Shaping an antibody against a bacterial PIN domain protein

The target is a bacterial PIN domain-containing protein, and the binder is an antibody Fv, numbered sequentially along each chain. All structures and binding effects here are predicted; none is measured.

Target: MGQKRQTINRLPTVFIDSSVFFTAVNSPTGGSSKVFSLSREKFYLITSKVVLAETERNIRKKLLSFHLDRFFMLVNKLEVLEQLPNEKLIKKAEQAIVKKDAVILSEAKQAQADYLLTLDIKHFKTKKAKKFVMPTQIVTPKELLQ

Starting design: VH: EVQLVESGGGLVQPGGSLRLSCAASEFTFSTKAMSWVRQAPGKGLEWVSVINQLGRPFYADSVKGRFTISRDNSKNTLYLQMNSLRAEDTGVYYCARLRFGLLDYWGQGTLVTVSS VL: DIQMTQSPSSLSASVGDRVTITCQASQDVSNDLNWYQQKPGKAPKLLIFDVSNLLTGVPSRFSASGSGTDFTFTISSLQPEDIATYYCHQNLNFVSTFGQGTRLEIK

Predicted starting complex, target first:
Amino acid sequence: MGQKRQTINRLPTVFIDSSVFFTAVNSPTGGSSKVFSLSREKFYLITSKVVLAETERNIRKKLLSFHLDRFFMLVNKLEVLEQLPNEKLIKKAEQAIVKKDAVILSEAKQAQADYLLTLDIKHFKTKKAKKFVMPTQIVTPKELLQ
Amino acid sequence: EVQLVESGGGLVQPGGSLRLSCAASEFTFSTKAMSWVRQAPGKGLEWVSVINQLGRPFYADSVKGRFTISRDNSKNTLYLQMNSLRAEDTGVYYCARLRFGLLDYWGQGTLVTVSS
Amino acid sequence: DIQMTQSPSSLSASVGDRVTITCQASQDVSNDLNWYQQKPGKAPKLLIFDVSNLLTGVPSRFSASGSGTDFTFTISSLQPEDIATYYCHQNLNFVSTFGQGTRLEIK
Repeated sequence: MGQKRQTINRLPTVFIDSSVFFTAVNSPTGGSSKVFSLSREKFYLITSKVVLAETERNIRKKLLSFHLDRFFMLVNKLEVLEQLPNEKLIKKAEQAIVKKDAVILSEAKQAQADYLLTLDIKHFKTKKAKKFVMPTQIVTPKELLQ
Repeated sequence: EVQLVESGGGLVQPGGSLRLSCAASEFTFSTKAMSWVRQAPGKGLEWVSVINQLGRPFYADSVKGRFTISRDNSKNTLYLQMNSLRAEDTGVYYCARLRFGLLDYWGQGTLVTVSS
Repeated sequence: DIQMTQSPSSLSASVGDRVTITCQASQDVSNDLNWYQQKPGKAPKLLIFDVSNLLTGVPSRFSASGSGTDFTFTISSLQPEDIATYYCHQNLNFVSTFGQGTRLEIK
């Protein structure tokens, strides 16, 4: 018996938003990238198709083709959520956060993630957004890694 | 509980073509990367191709330019178009689901025989 | 592509024996090294991921270790149901490869 015993599903669940994903692609040595490197070691990383689509659009608009290759490689480090959109929950989220971020906030809550990881602190780290998503904690890569 | 059922195998002459299908059920197909792995008779496993959740394909060097992986998320079906087939392509072709780069569920396979 | 070299290619052992299989990568695969079991007539299944992590439901007699290019898979006390071919697998990048396999038989 010399081996540690883990399942992929026993680790803290971290929902990756598009700001963190984009930054992990663009900055391979930063905190966002470090979180991805700890996939299946310290964190169970998840995201949604909405986040993937938004991130890909931003990479195609602002970055180079090799960044797109890195994006597709990083998708291999996470689970894409199976859940269908919950329109009722999204409408409630629009009361807690700006409309453009409501889908992401609702998806993190619907997934029952332990953490919602974001660099967009102005929109996500408000009293209303925090209350809406509880018990999910809204954190930055720096806060998650401490 | 996850089910993957391959079909489309058969006997084909060198230079011919086949299209394999894999019907997926009991999971959300569109959110998973999917892979083909083959096994020649009496031999080991050889990874062939993967298509990710966004439809981006990747191939082993041995099949680049000859094989095309694709998916139809509306039909929960994975495909492998195999062209310019060679004797060394003979084997059982498995469909497999990918999570974190790990092949966590496999079908039972479909036999492809390339022979004169 | 990264080449994975497994040894031995086959072995016979008695019930209760300790069995060891090695796997060597042609280049550093970090901790992206996994082990699969294929029983006769069946599709493969995942046993161990990221070098040493047993998948839920895998018996504790299975273990593995290593890093970089050199990896070892062990069955501490061989059981009759462990008759299978075992494969190492690297998934460092989106192109993955398997070892040639080790066929395990009971004497």

The heavy chain makes most of the starting contacts. Its CDR-H1 lies along target residues Glu79 to Glu82, CDR-H2 meets the helices bearing target Leu52 and Phe72, and CDR-H3 reaches target Arg40, Tyr44 and Glu79. The light chain touches the target's N-terminal stretch, Arg40 and Met73. Each variant is compared with the incumbent, the best design so far.

Problem: Do glycine in place of heavy-chain Arg56 and glutamine in place of light-chain Asp50 improve the modelled fit?

Solution: No, predicted binding worsens greatly, and no reliable pose emerges. Arg56, in CDR-H2, pairs with target Glu56 and rests on Phe72, while Asp50, in CDR-L2, pairs with target Arg40. The swaps remove both charges, and either loss could matter.

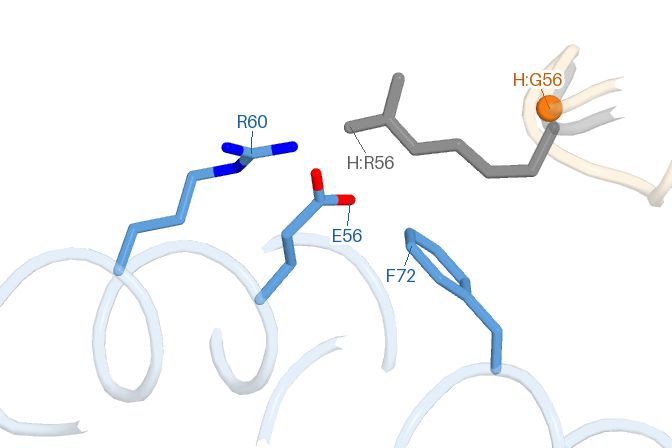
Glycine in place of heavy-chain Arg56, overlaid on the earlier pose near target Glu56, Arg60 and Phe72, with the old side chain gray, the new orange and the target blue. In every panel, a dashed line is a polar contact in that particular model; the text counts only contacts that most of the models share.

Problem: Do aspartate in place of heavy-chain Leu54 and histidine in place of heavy-chain Phe58 make the binder bind better in the model?

Solution: No, it is predicted to bind far worse and has no dependable pose. In CDR-H2, Leu54 sits against target Leu52, Phe71 and Phe72, and Phe58 grazes Phe72. This greasy patch probably disfavors polar replacements.

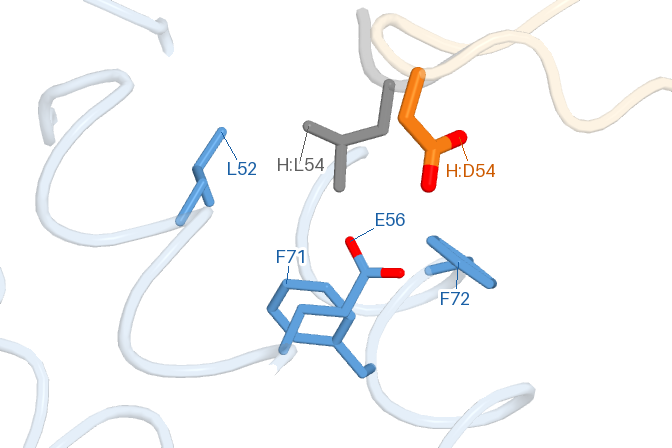
Aspartate in place of heavy-chain Leu54, overlaid on the earlier pose near target Leu52, Glu56, Phe71 and Phe72.

Problem: How do threonine in place of heavy-chain Gln53 and asparagine in place of heavy-chain Gly101 change predicted binding?

Solution: They erode it severely, leaving the pose uncertain. Gln53 in CDR-H2 leans on target Val80, and Gly101 in CDR-H3 brushes target Asn76. Threonine may be too short, or asparagine may crowd the loop.

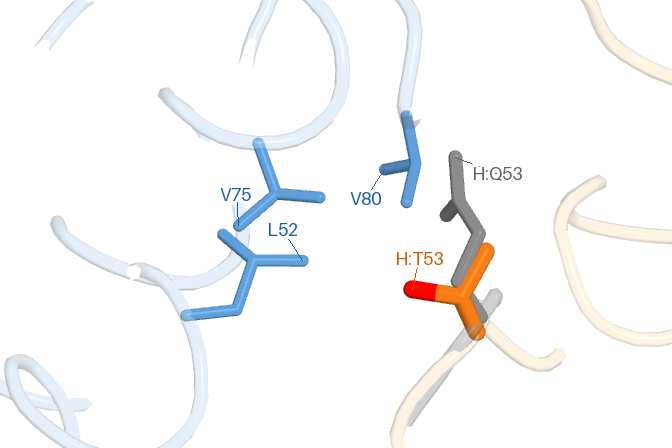
Threonine in place of heavy-chain Gln53, with target Leu52, Val75 and Val80.

Problem: What do phenylalanine in place of heavy-chain Asn52 and glutamate in place of light-chain Asp50 do to predicted affinity?

Solution: They raise it greatly, and this variant becomes the incumbent. Asn52 in CDR-H2 only skims target Phe72, whereas the new ring packs against Phe72 and Val75, plausibly burying more hydrophobic surface. Glu50 keeps the salt bridge to target Arg40. Some contacts with the target's N-terminal stretch fade, and the two swaps share the credit.

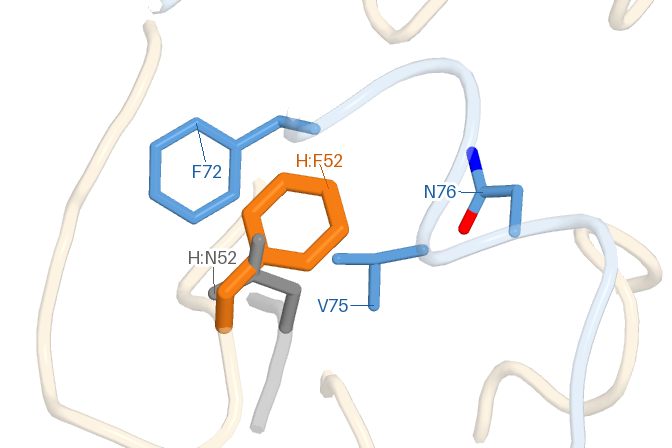
Phenylalanine in place of heavy-chain Asn52, with target Phe72, Val75 and Asn76.

Problem: How does a variant with glutamine in place of light-chain Leu54 and tyrosine in place of light-chain Phe94 stack up on predicted binding?

Solution: It is roughly level, so the incumbent stays. Position 54 in CDR-L2 hardly reaches the target either way. In CDR-L3, tyrosine keeps phenylalanine's contact with target Asp69, hydrogen-bonds to it and touches Phe72. That bond may merely replace one to water.

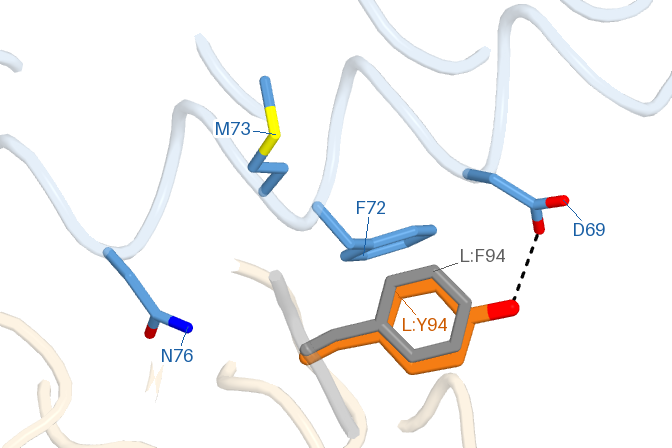
Tyrosine in place of light-chain Phe94, with target Asp69, Phe72, Met73 and Asn76.

Problem: True or false: leucine in place of heavy-chain Phe52 and phenylalanine in place of heavy-chain Leu102 would cost predicted binding.

Solution: True, modelled binding is lost. The pose shifts, and leucine only grazes target Met73 and Asn76, giving up Phe72 and Val75. Position 102 in CDR-H3 loses its faint touch on target Arg40. Hydrophobicity alone may be insufficient at position 52.

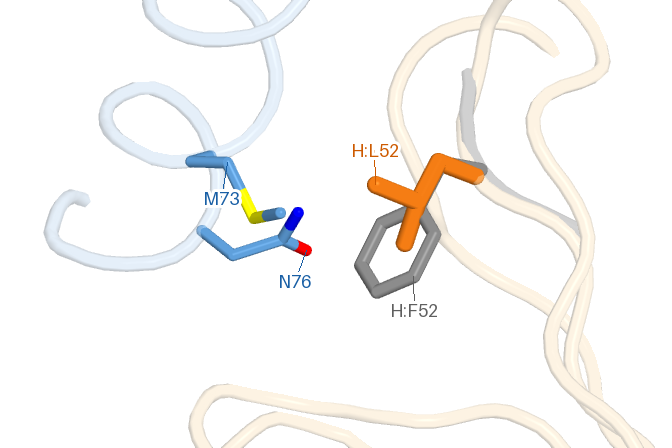
Leucine in place of heavy-chain Phe52, with the old binder overlaid on the new pose near target Met73 and Asn76.

Problem: Do asparagine in place of heavy-chain Phe52 and arginine in place of light-chain Asn53 improve the modelled fit?

Solution: No, predicted binding worsens sharply. The pose moves, and Asn52 scarcely meets target Phe72. In CDR-L2, position 53 trades packing on target Lys4 for a glancing contact with Arg40, a like charge. Both changes could hurt.

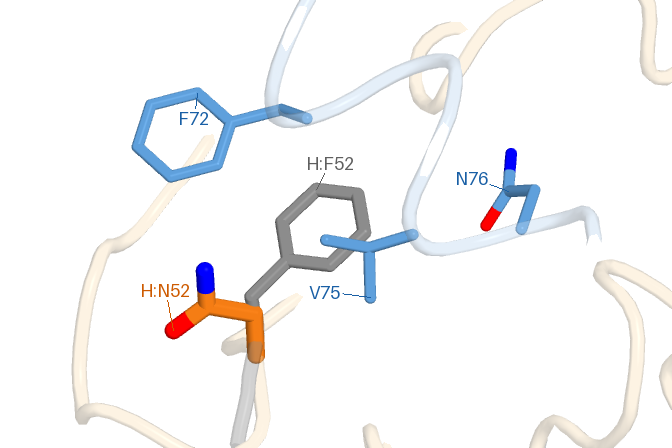
Asparagine in place of heavy-chain Phe52, with target Phe72, Val75 and Asn76.

Problem: Do isoleucine in place of heavy-chain Arg56 and histidine in place of light-chain Phe49 make the binder bind better in the model?

Solution: No, predicted binding stays about the same, and neither swap is kept. Arg56 now lies on target Phe72 near the like-charged Arg60, while isoleucine packs on Glu56 and Phe72. Framework position 49 exchanges packing on target Arg40 for a hydrogen bond. Position 56 seems not to need its charge.

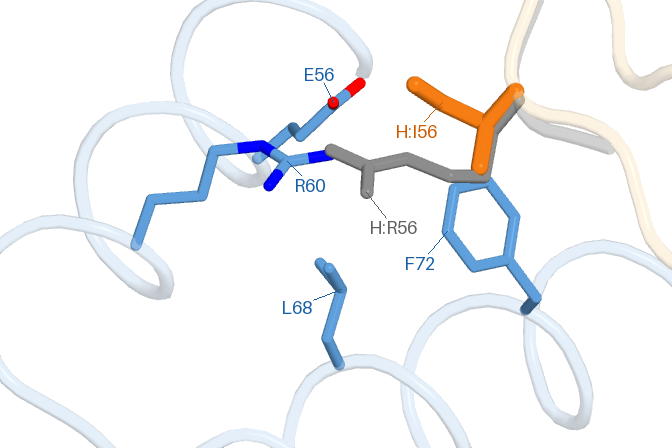
Isoleucine in place of heavy-chain Arg56, with target Glu56, Arg60, Leu68 and Phe72.

Problem: How do arginine in place of heavy-chain Phe52 and tyrosine in place of heavy-chain Phe58 change predicted binding?

Solution: They erode it badly, and no credible pose remains. Both original rings press on target Phe72. Burying arginine's charge there is the likelier problem, though tyrosine's hydroxyl may contribute.

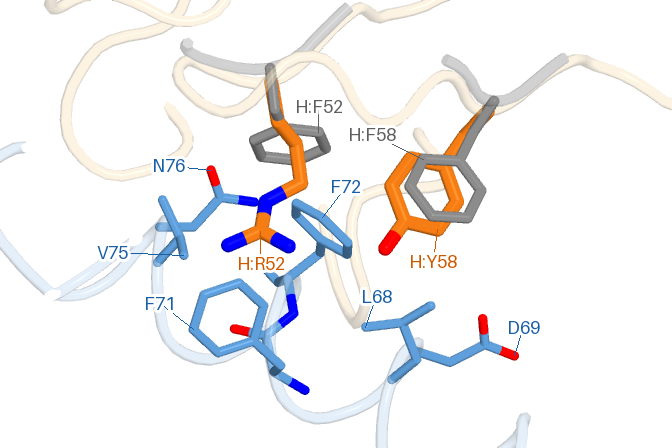
Arginine and tyrosine in place of heavy-chain Phe52 and Phe58, overlaid on the earlier pose near target Leu68, Asp69, Phe71, Phe72, Val75 and Asn76.

Problem: What do serine in place of heavy-chain Thr31 and glutamine in place of light-chain Leu55 do to predicted affinity?

Solution: They raise it, and both carry forward. Thr31 in CDR-H1 packs on target Val80, Leu81 and Glu82, which the smaller serine touches only lightly. Position 55 in CDR-L2 has no stable target contact before or after. The contacts do not explain the gain.

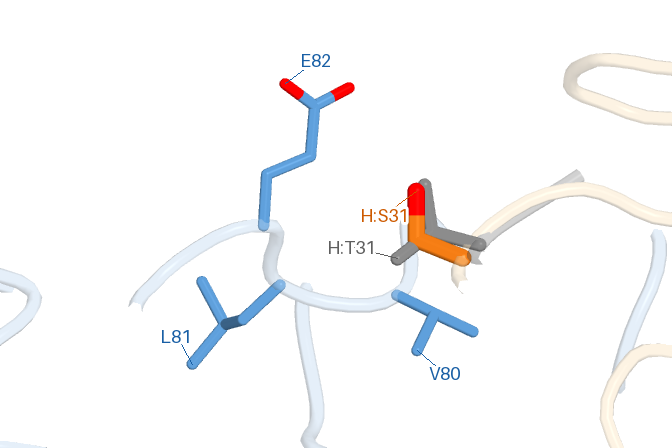
Serine in place of heavy-chain Thr31, with target Val80, Leu81 and Glu82.

Problem: How does a variant with asparagine in place of heavy-chain Phe52 and lysine in place of light-chain Leu92 stack up on predicted binding?

Solution: It is far behind. Asparagine retains target Phe72 but loses Val75, and heavy-chain Ser30 loses its hydrogen bond to target Lys49. Position 92 in CDR-L3 just brushes target Met73 either way. Asn52 has now fared badly with different partner swaps, which suggests the ring matters.

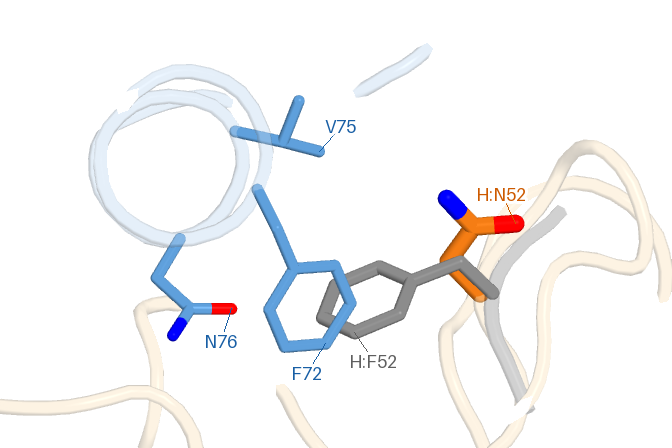
Asparagine in place of heavy-chain Phe52, with target Phe72, Val75 and Asn76.

Problem: True or false: tyrosine in place of heavy-chain Arg99 and lysine in place of heavy-chain Phe100 would cost predicted binding.

Solution: True, the modelled loss is large and the pose unresolved. In CDR-H3, Arg99 bonds to target Tyr44 and Glu79, while Phe100 nestles among Arg40, Tyr44, Lys77, Leu78 and Glu79. Lysine probably suits those basic neighbors poorly, though tyrosine could also be responsible.

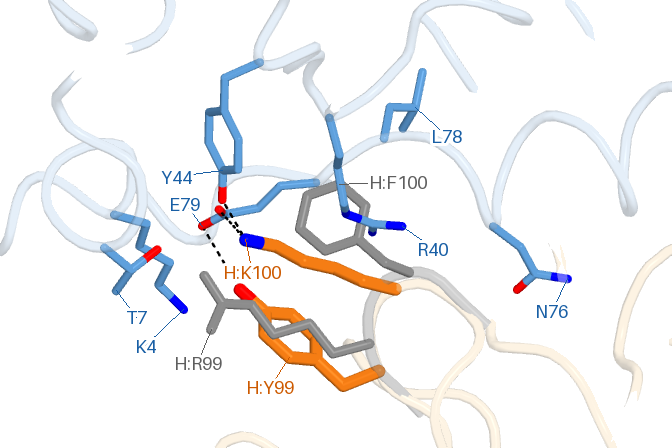
Tyrosine and lysine in place of heavy-chain Arg99 and Phe100, with target Lys4, Thr7, Arg40, Tyr44, Asn76, Leu78 and Glu79.

Problem: Do phenylalanine in place of heavy-chain Ser31 and valine in place of heavy-chain Phe58 improve the modelled fit?

Solution: No, predicted binding worsens greatly. In a shifted pose, position 31 leaves the target's Val80 stretch for Lys49 and Leu52, and Val58 loses hold of Phe72. Heavy-chain Lys32 also loses its salt bridge to target Glu79. One side chain may be too bulky, the other too short.

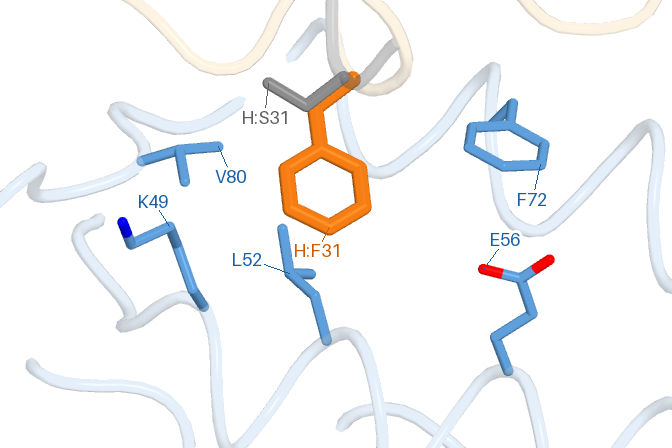
Phenylalanine in place of heavy-chain Ser31, with the old binder overlaid on the new pose near target Lys49, Leu52, Glu56, Phe72 and Val80.

Problem: Do methionines in place of heavy-chain Leu98 and Arg99 make the binder bind better in the model?

Solution: No, predicted binding is about the same, and the incumbent stands. Position 98 in CDR-H3 still grazes target Asn76. Met99 packs on target Glu79 but drops arginine's salt bridge and its hydrogen bond to Tyr44. Those bonds appear dispensable, perhaps offset by relief from repulsion with target Arg5.

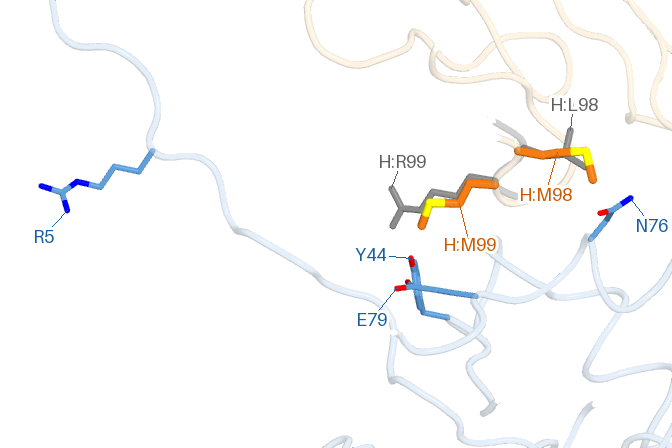
Methionines in place of heavy-chain Leu98 and Arg99, with target Arg5, Tyr44, Asn76 and Glu79.

Problem: How do glycine in place of heavy-chain Leu98 and serine in place of heavy-chain Gly101 change predicted binding?

Solution: They erode it heavily, and no trustworthy pose is found. Both original residues only skim target Asn76, so lost contacts explain little. The swaps may instead disturb the shape of CDR-H3.

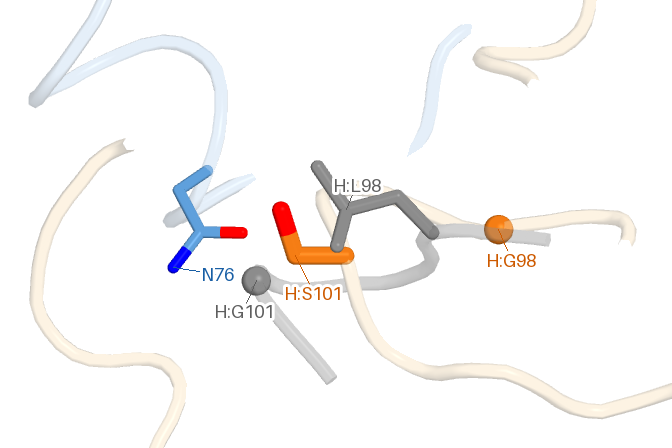
Glycine and serine in place of heavy-chain Leu98 and Gly101, with target Asn76.

Problem: What do tryptophan in place of light-chain Glu50 and methionine in place of light-chain Asn93 do to predicted affinity?

Solution: Nothing meaningful, so neither is kept. The pose shifts, and tryptophan replaces the salt bridge to target Arg40 with packing on Arg40 and Ile8, which may compensate. Position 93 in CDR-L3 rests on target Met73 in both designs.

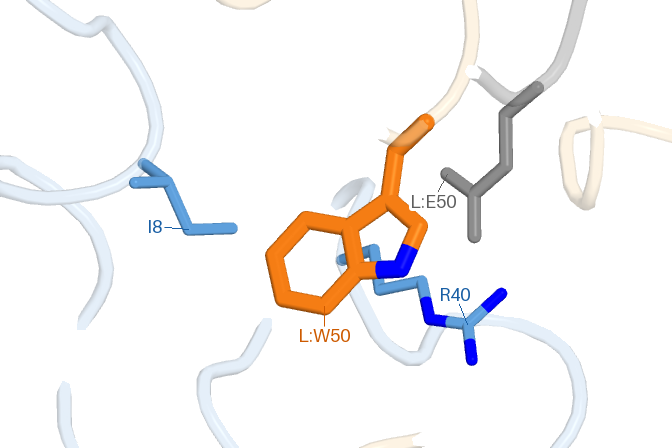
Tryptophan in place of light-chain Glu50, with target Ile8 and Arg40.

Problem: How does a variant with tyrosine in place of heavy-chain Arg56 and glutamine in place of light-chain Phe94 stack up on predicted binding?

Solution: It is ahead and becomes the incumbent. Tyrosine removes the like charge beside target Arg60 and packs on Arg60, Leu68 and Phe72. Gln94 gives up packing on target Asp69 for light contacts along that helix. The ring's wider coverage may explain the gain, but neither swap is tested alone.

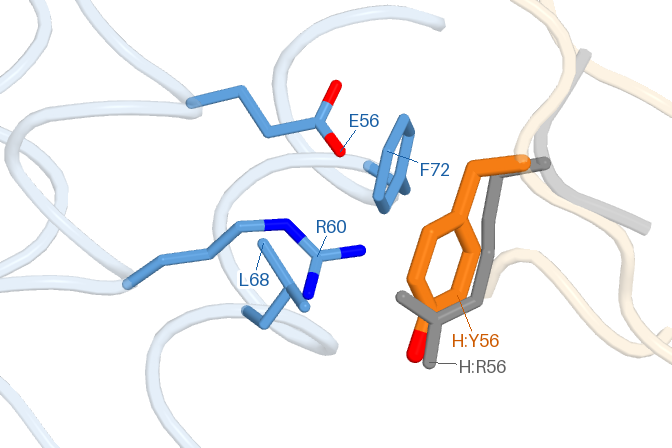
Tyrosine in place of heavy-chain Arg56, with target Glu56, Arg60, Leu68 and Phe72.

This last variant is the best overall, with a confidently modelled interface and far better predicted binding than the start. It carries heavy-chain Ser31, Phe52 and Tyr56, and light-chain Glu50, Gln55 and Gln94.

Final design: VH: EVQLVESGGGLVQPGGSLRLSCAASEFTFSSKAMSWVRQAPGKGLEWVSVIFQLGYPFYADSVKGRFTISRDNSKNTLYLQMNSLRAEDTGVYYCARLRFGLLDYWGQGTLVTVSS VL: DIQMTQSPSSLSASVGDRVTITCQASQDVSNDLNWYQQKPGKAPKLLIFEVSNLQTGVPSRFSASGSGTDFTFTISSLQPEDIATYYCHQNLNQVSTFGQGTRLEIK

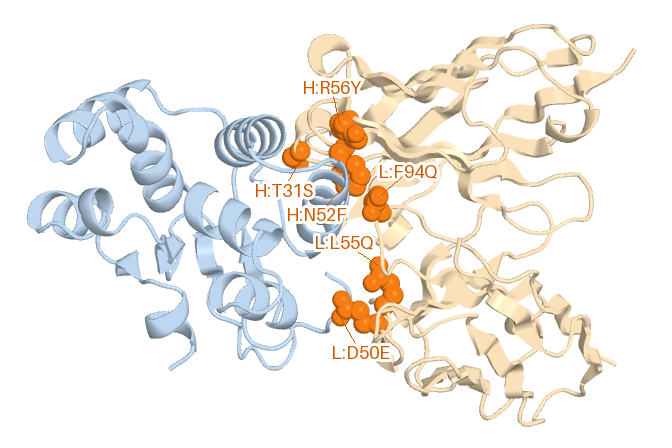
The final complex, with the target pale blue, the binder pale orange and side chains that differ from the start as orange spheres.

Because the swaps come in pairs, lessons about single positions are inferences. The predictions chiefly favor covering the target's hydrophobic patch around Phe72, Val75, Leu68 and Leu52 with heavy-chain aromatic rings at 52, 56 and 58, and leucine at 54. They also favor keeping heavy-chain Phe100 against target Arg40 and Tyr44, and a small residue at heavy-chain 31 beside target Val80.

Polar contacts surround this core, including heavy-chain Ser30 with target Lys49 and heavy-chain Lys32 with target Glu79 and Glu82. The salt bridges at heavy-chain 99 and light-chain 50 look replaceable by suitable packing. The predictions argue against charged or smaller side chains at heavy-chain 52 and 58, charge at heavy-chain 54 or 100, bulk at heavy-chain 31, and replacing heavy-chain Gly101.